# Binder mutations against an F-box associated domain

The target is an F-box associated domain-containing protein from Caenorhabditis remanei.

Target sequence: MDGIVISLGYSNLSDSDLNVFLKHWLAGGCPRLKYFKAGIHSVNILQVLAGLMHNAVYMENSRNYTSPFGYTLTLSDGYDIQRSDGVTATVNYQPPRTFVIAVWPETTHNFN

Starting minibinder sequence: LRKLTKKEMLEKLLKFLMLIDRVSRGEIIEGDPDFGGIVFDPEQPEAELNRKFTQVFKYLGLNGDVNVHVAN

Here is the predicted structure of the unmutated complex.
Amino acid sequence: MDGIVISLGYSNLSDSDLNVFLKHWLAGGCPRLKYFKAGIHSVNILQVLAGLMHNAVYMENSRNYTSPFGYTLTLSDGYDIQRSDGVTATVNYQPPRTFVIAVWPETTHNFN
Amino acid sequence: LRKLTKKEMLEKLLKFLMLIDRVSRGEIIEGDPDFGGIVFDPEQPEAELNRKFTQVFKYLGLNGDVNVHVAN
Repeated sequence: MDGIVISLGYSNLSDSDLNVFLKHWLAGGCPRLKYFKAGIHSVNILQVLAGLMHNAVYMENSRNYTSPFGYTLTLSDGYDIQRSDGVTATVNYQPPRTFVIAVWPETTHNFN
Repeated sequence: LRKLTKKEMLEKLLKFLMLIDRVSRGEIIEGDPDFGGIVFDPEQPEAELNRKFTQVFKYLGLNGDVNVHVAN
């Protein structure tokens, strides 16, 4: 499937920057984005999800994510957020440094 | 040099995300001052585009090596 994968090594992005990014994506921005990864020393996931927590669902079970390039990742301990069009993304921070946004295929709607 | 305000950083991040989207859709970016005058030709190799994305990221005051991969 078409898509963009963005990877940042060692970044000074803040919780606020990530919050704006997520809000932009939820509003329909970056429609081709499928995977975003950044090396960030400290992430407070609740601050990243500020204003979004009523739509965020904690990921009870790990899931395998397959990128547009075919590589597979196991995602755990993240939060699912969903756009009004039904597209779901998982937001995750794996200490000590890895922040991820993974956008699921439009046909993937059953995570319960 | 100086730390960006929260608003300044948010605006620069959004500009950068838009730049990536425009280039990934095949748009040529011809020396826009908002991006440090750096030219993007979507036909350039991915490694060269990523080097240029990293240059723009740094121009905007952000840290990080940028790697953008486009699947079609």

All structures here are predicted, and every change in binding is computed from them rather than measured.

## Step 1: L10A

The binder is changed by L10A, and predicted binding improves. Position 10 lies in the binder's first helix, where leucine and alanine both rest against target V20. The contact itself does not explain the gain, though a methyl group may simply fit this spot more comfortably than a branched side chain. L10A is kept, and each step builds on the best design so far.

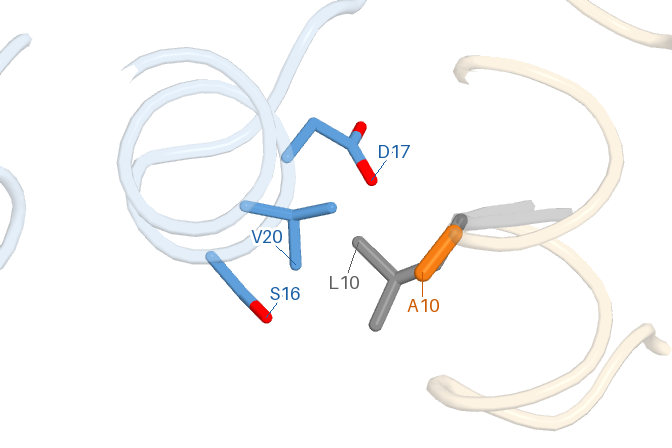
L10A beside target S16, D17 and V20, with the old side chain in gray, the new one in orange and target residues in blue. Only one of the repeated predictions is pictured each time, with dashes for its possible hydrogen bonds; only those that persist from model to model count as bonds in the text.

## Step 2: H69W

Following H69W, the complex shows weaker predicted binding. On the binder's strand, H69 pairs its backbone with target V5 and leans against target F69. Tryptophan keeps both interactions and adds packing against V5, while binder L14 picks up target F21. The loss has no evident cause in these contacts, a reminder that touching more of the target need not help. H69 stays.

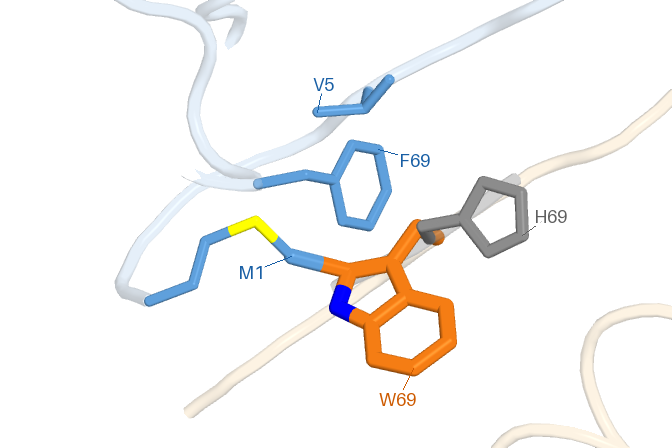
H69W with target M1, V5 and F69.

## Step 3: A71K

Per the model, A71K raises affinity for the target. Near the end of the strand, A71 makes a backbone hydrogen bond with target G3 and touches target F69. Lysine preserves these and also lies against target D2 and P68. Its long side chain plausibly adds packing while bringing a positive charge near the acidic D2. A71K is carried forward.

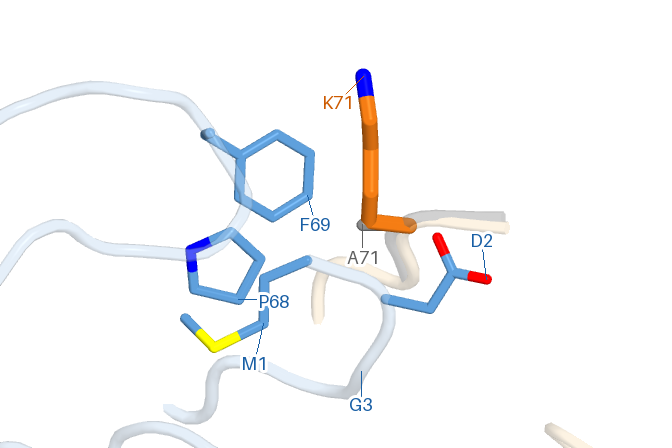
A71K among target M1, D2, G3, P68 and F69.

## Step 4: R25F

With R25F, the modelled complex holds together about as well as before. R25, in the first helix, only grazes target P31 and R32, whereas phenylalanine settles against both. Binder D21 gains a hydrogen bond to the backbone of target C30, but binder S24 loses one to R32. Removing a positive charge beside an arginine looks attractive, yet the gains and losses may cancel. R25 is retained.

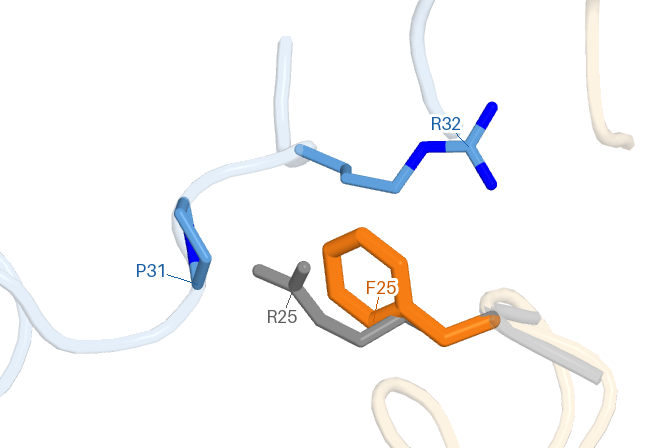
R25F next to target P31 and R32.

## Step 5: I20Y

The predicted effect of I20Y on binding is strongly unfavorable. From the first helix, I20 makes a hydrophobic contact with I6 on a target strand. The tyrosine variant cannot be placed reliably on the target, so its contacts are unknown. A reasonable inference is that the site cannot accommodate a large ring with a polar tip. The mutation is dropped.

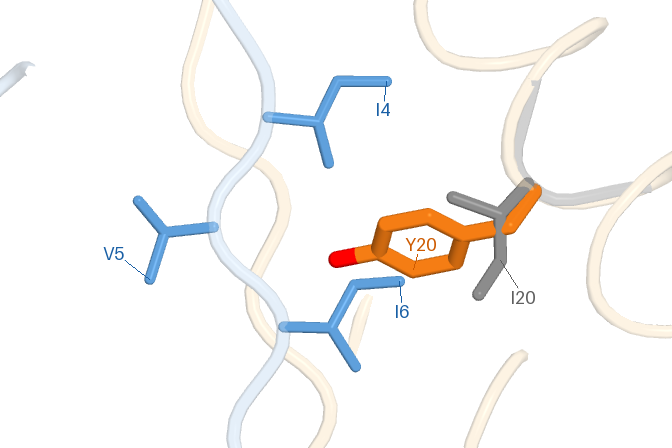
I20Y, with the variant laid onto the earlier design's pose, near target I4, V5 and I6.

## Step 6: L13F

The binder takes on L13F, and what follows is stronger computed binding. Binder L13, in the first helix, touches the target's own L13 and D17. Phenylalanine keeps those neighbors and reaches target F21 and F36, while binder A10 gains a backbone hydrogen bond to D17. The ring probably fills an aromatic-lined hollow that leucine leaves partly empty. L13F joins L10A+A71K.

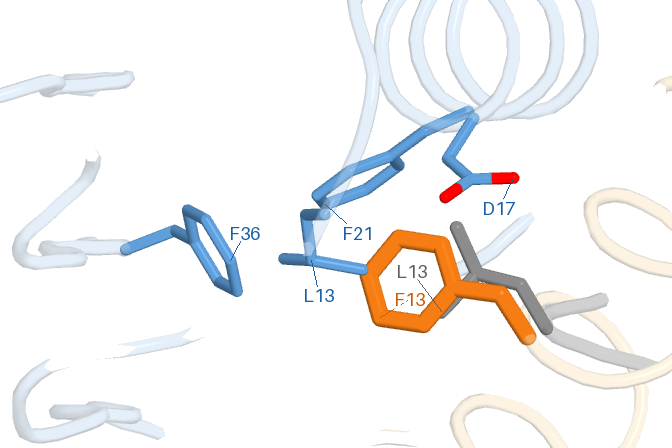
Binder mutation L13F among target L13, D17, F21 and F36.

## Step 7: N67S

After N67S, predicted binding is essentially unchanged. This binder strand position pairs with target S7 through main-chain atoms, which serine supplies just as asparagine does. The side-chain amide therefore seems to contribute little. The best design so far keeps N67.

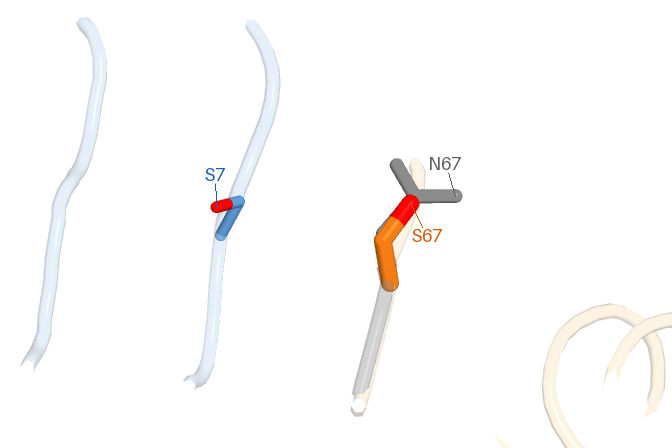
N67S opposite target S7.

## Step 8: L62F

According to the model, L62F boosts affinity. Position 62 sits in the loop between the binder's second helix and its strand, and both side chains press against target L13. No new partner accounts for the gain, but the broader ring may cover that leucine more fully, on the same hydrophobic patch that binder F13 uses. L62F is kept.

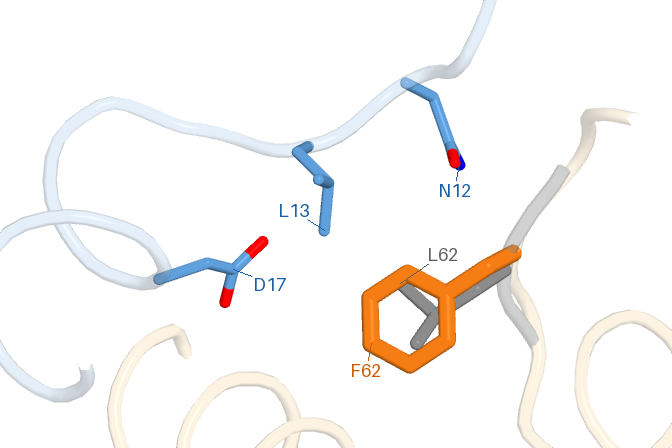
L62F with target N12, L13 and D17.

## Step 9: L14T

With L14T, the complex is expected to stay about as strong as before. In the first helix, L14 spans target V20 and H24, while the shorter threonine reaches only H24. Nearby, binder L17 leaves target C30, and binder S24 loses its backbone hydrogen bond to target R32. Binder D21 takes over both partners and binder I20 gains target I4, which may compensate. L14 stays.

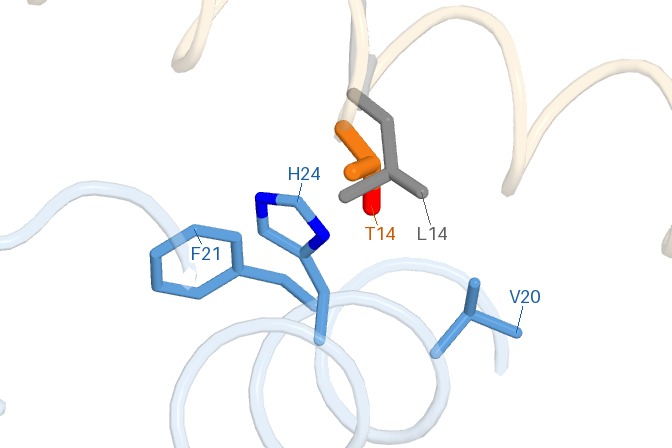
L14T facing target V20, F21 and H24.

## Step 10: N63Q

The computed effect of N63Q on binding is roughly neutral. In the binder's loop, N63 rests against target N12 and forms a backbone hydrogen bond to it. Glutamine does the same and adds a backbone bond to target S11, but binder G61 loses its own to N12. This looks like an even trade, and N63 remains.

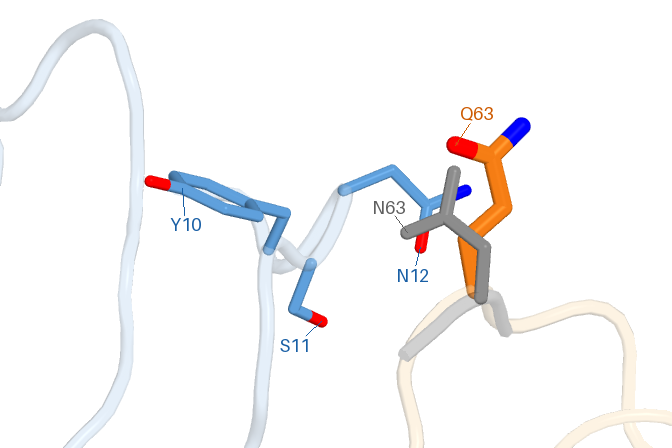
N63Q alongside target Y10, S11 and N12.

## Step 11: F57L

The binder is altered by F57L, with no net effect on predicted binding. From the second helix, either side chain reaches target L8, although in the variant binder F13 loses touch with target D17. A sizeable hydrophobic group appears sufficient here, aromatic or not. F57 is retained.

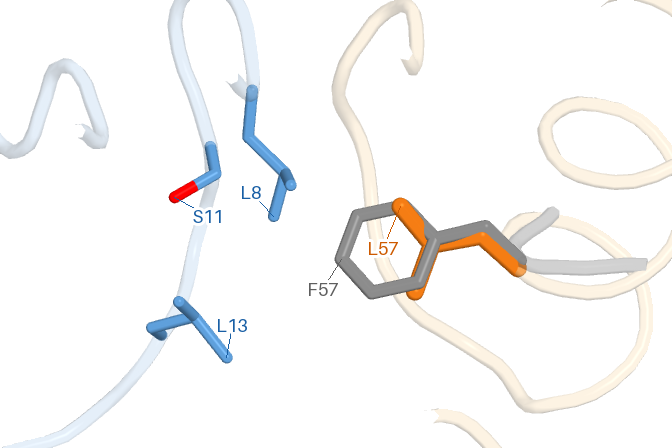
F57L near target L8, S11 and L13.

## Step 12: V66Q

Following V66Q, the modelled complex shows impaired binding. On the binder's strand, V66 sits against target L8, whereas glutamine lies against target G9. Binder V68 now covers L8, binder N67 pairs with G9, and binder H69 pairs with target S7. The pattern suggests that the strand slides by two residues, perhaps to offer L8 another valine in place of a polar amide. V66 stays.

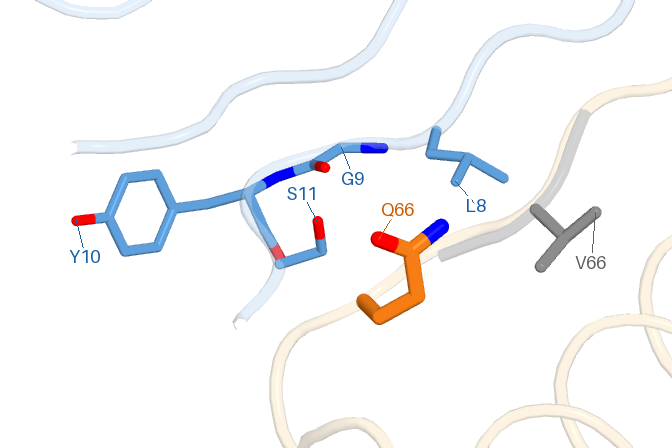
V66Q, with the old binder laid onto the new pose, beside target L8, G9, Y10 and S11.

## Step 13: N67K

Per the model, N67K leaves affinity about where it is. The binder strand's backbone hydrogen bond with target S7 persists, and lysine finds no additional partner. Since a short polar residue and a long charged one both match asparagine, this position probably works through its main chain. The mutation is not adopted.

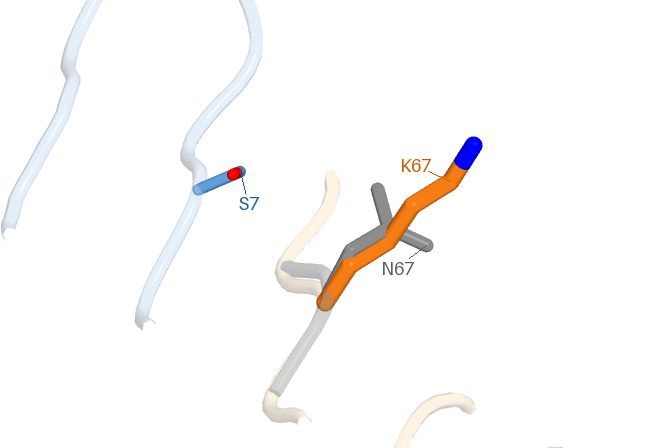
N67K across from target S7.

## Step 14: H69E

With H69E, the complex keeps much the same predicted strength. Glutamate maintains the strand's pairing with target V5 and its contact with target F69. Binder position 69 thus seems not to need a ring, and tryptophan's poorer showing may reflect its bulk. The best design so far keeps H69.

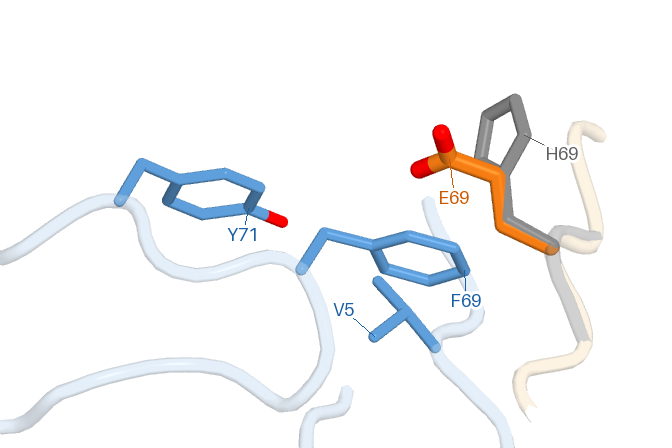
H69E with target V5, F69 and Y71.

## Step 15: M9Y

The modelled effect of M9Y on binding is negligible. Methionine at this first-helix position only brushes target D17, and tyrosine does no more. The position probably lies at the rim of the interface, where a ring has little to fill. M9 remains.

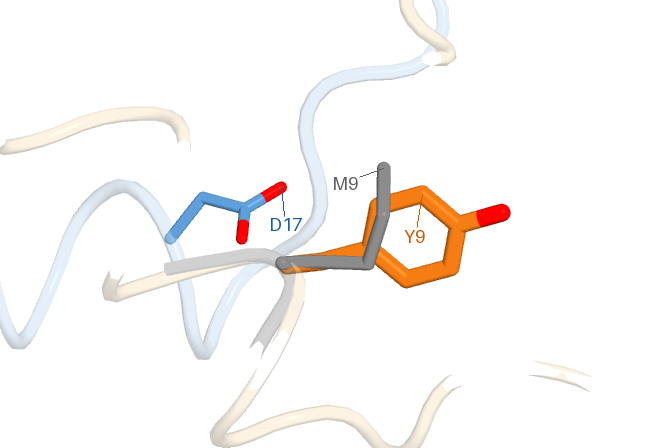
M9Y near target D17.

## Step 16: F13M

The binder is changed by F13M, and predicted binding weakens. From the first helix, methionine still meets target L13 and F21 but gives up D17 and F36. Binder G61 also loses its backbone hydrogen bond to target N12. Leucine and methionine both miss F36 and both fare worse than phenylalanine, which suggests that the ring's shape and reach matter beyond hydrophobicity alone. F13 stays.

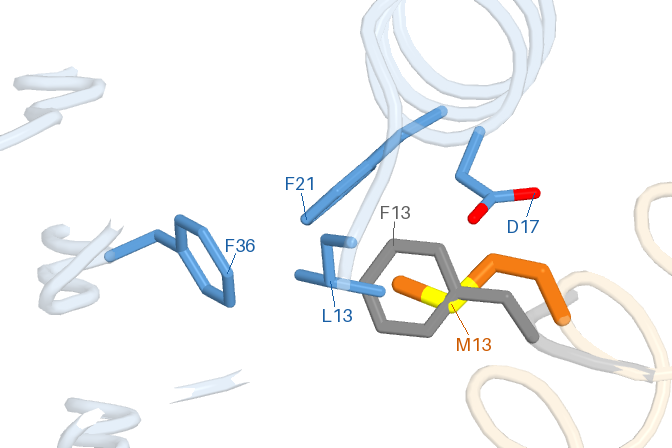
F13M among target L13, D17, F21 and F36.

## Step 17: E30I

After E30I, computed binding is about the same. Neither glutamate nor isoleucine at this binder loop position makes lasting contact with the target, which likely explains why so large a change in chemistry matters so little. E30 is retained.

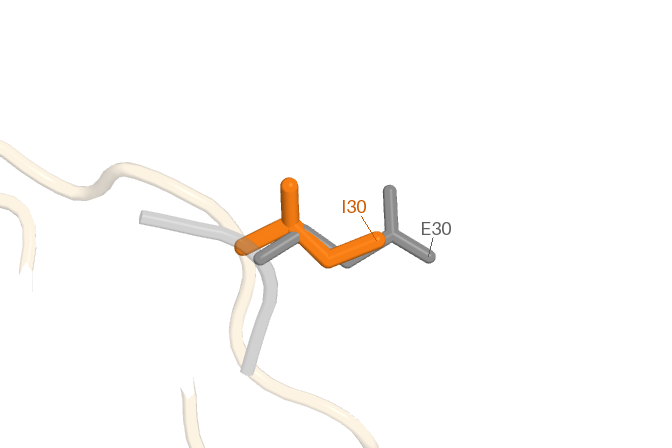
E30I, with no target residue close enough to be drawn.

## The final design: L10A+L13F+L62F+A71K

The best design overall carries L10A+L13F+L62F+A71K. It is predicted to bind far better than the starting design, and its interface is modelled with confidence.

Final sequence: LRKLTKKEMAEKFLKFLMLIDRVSRGEIIEGDPDFGGIVFDPEQPEAELNRKFTQVFKYLGFNGDVNVHVKN

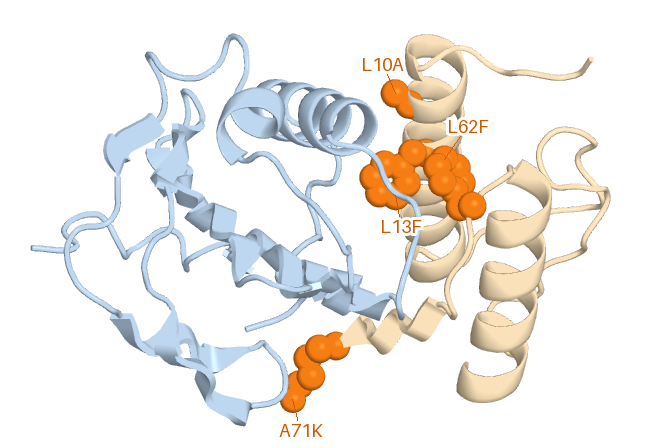
The whole final complex, with the target in pale blue, the binder in pale orange and side chains that differ from the start as orange spheres.

## What this target wants from a binder

The predictions favor a binder that pairs a strand with the target's backbone and covers the neighboring hydrophobic surface. Binder positions 65, 67, 69 and 71 form main-chain hydrogen bonds with target G9, S7, V5 and G3, respectively. Position 67 accepts asparagine, serine or lysine, and 69 accepts histidine or glutamate. At 71, near target D2, lysine is preferred to alanine.

On the hydrophobic surface, the predictions favor matching size to site. Phenylalanine does best at binder position 13, where it reaches target F21 and F36, and beats leucine at 62, against target L13. Alanine suits position 10, opposite target V20, and isoleucine suits 20, against target I6. Target L8 is served by valine at 66 and by phenylalanine or leucine at 57. Binder L17 and S24 also contact the target, but their preferences are untested.

The changes to avoid, by these predictions, are tyrosine at binder position 20 above all, then tryptophan at 69, glutamine at 66 and loss of the ring at 13. The substitutions tried at 9, 14, 25, 30 and 63 make little computed difference.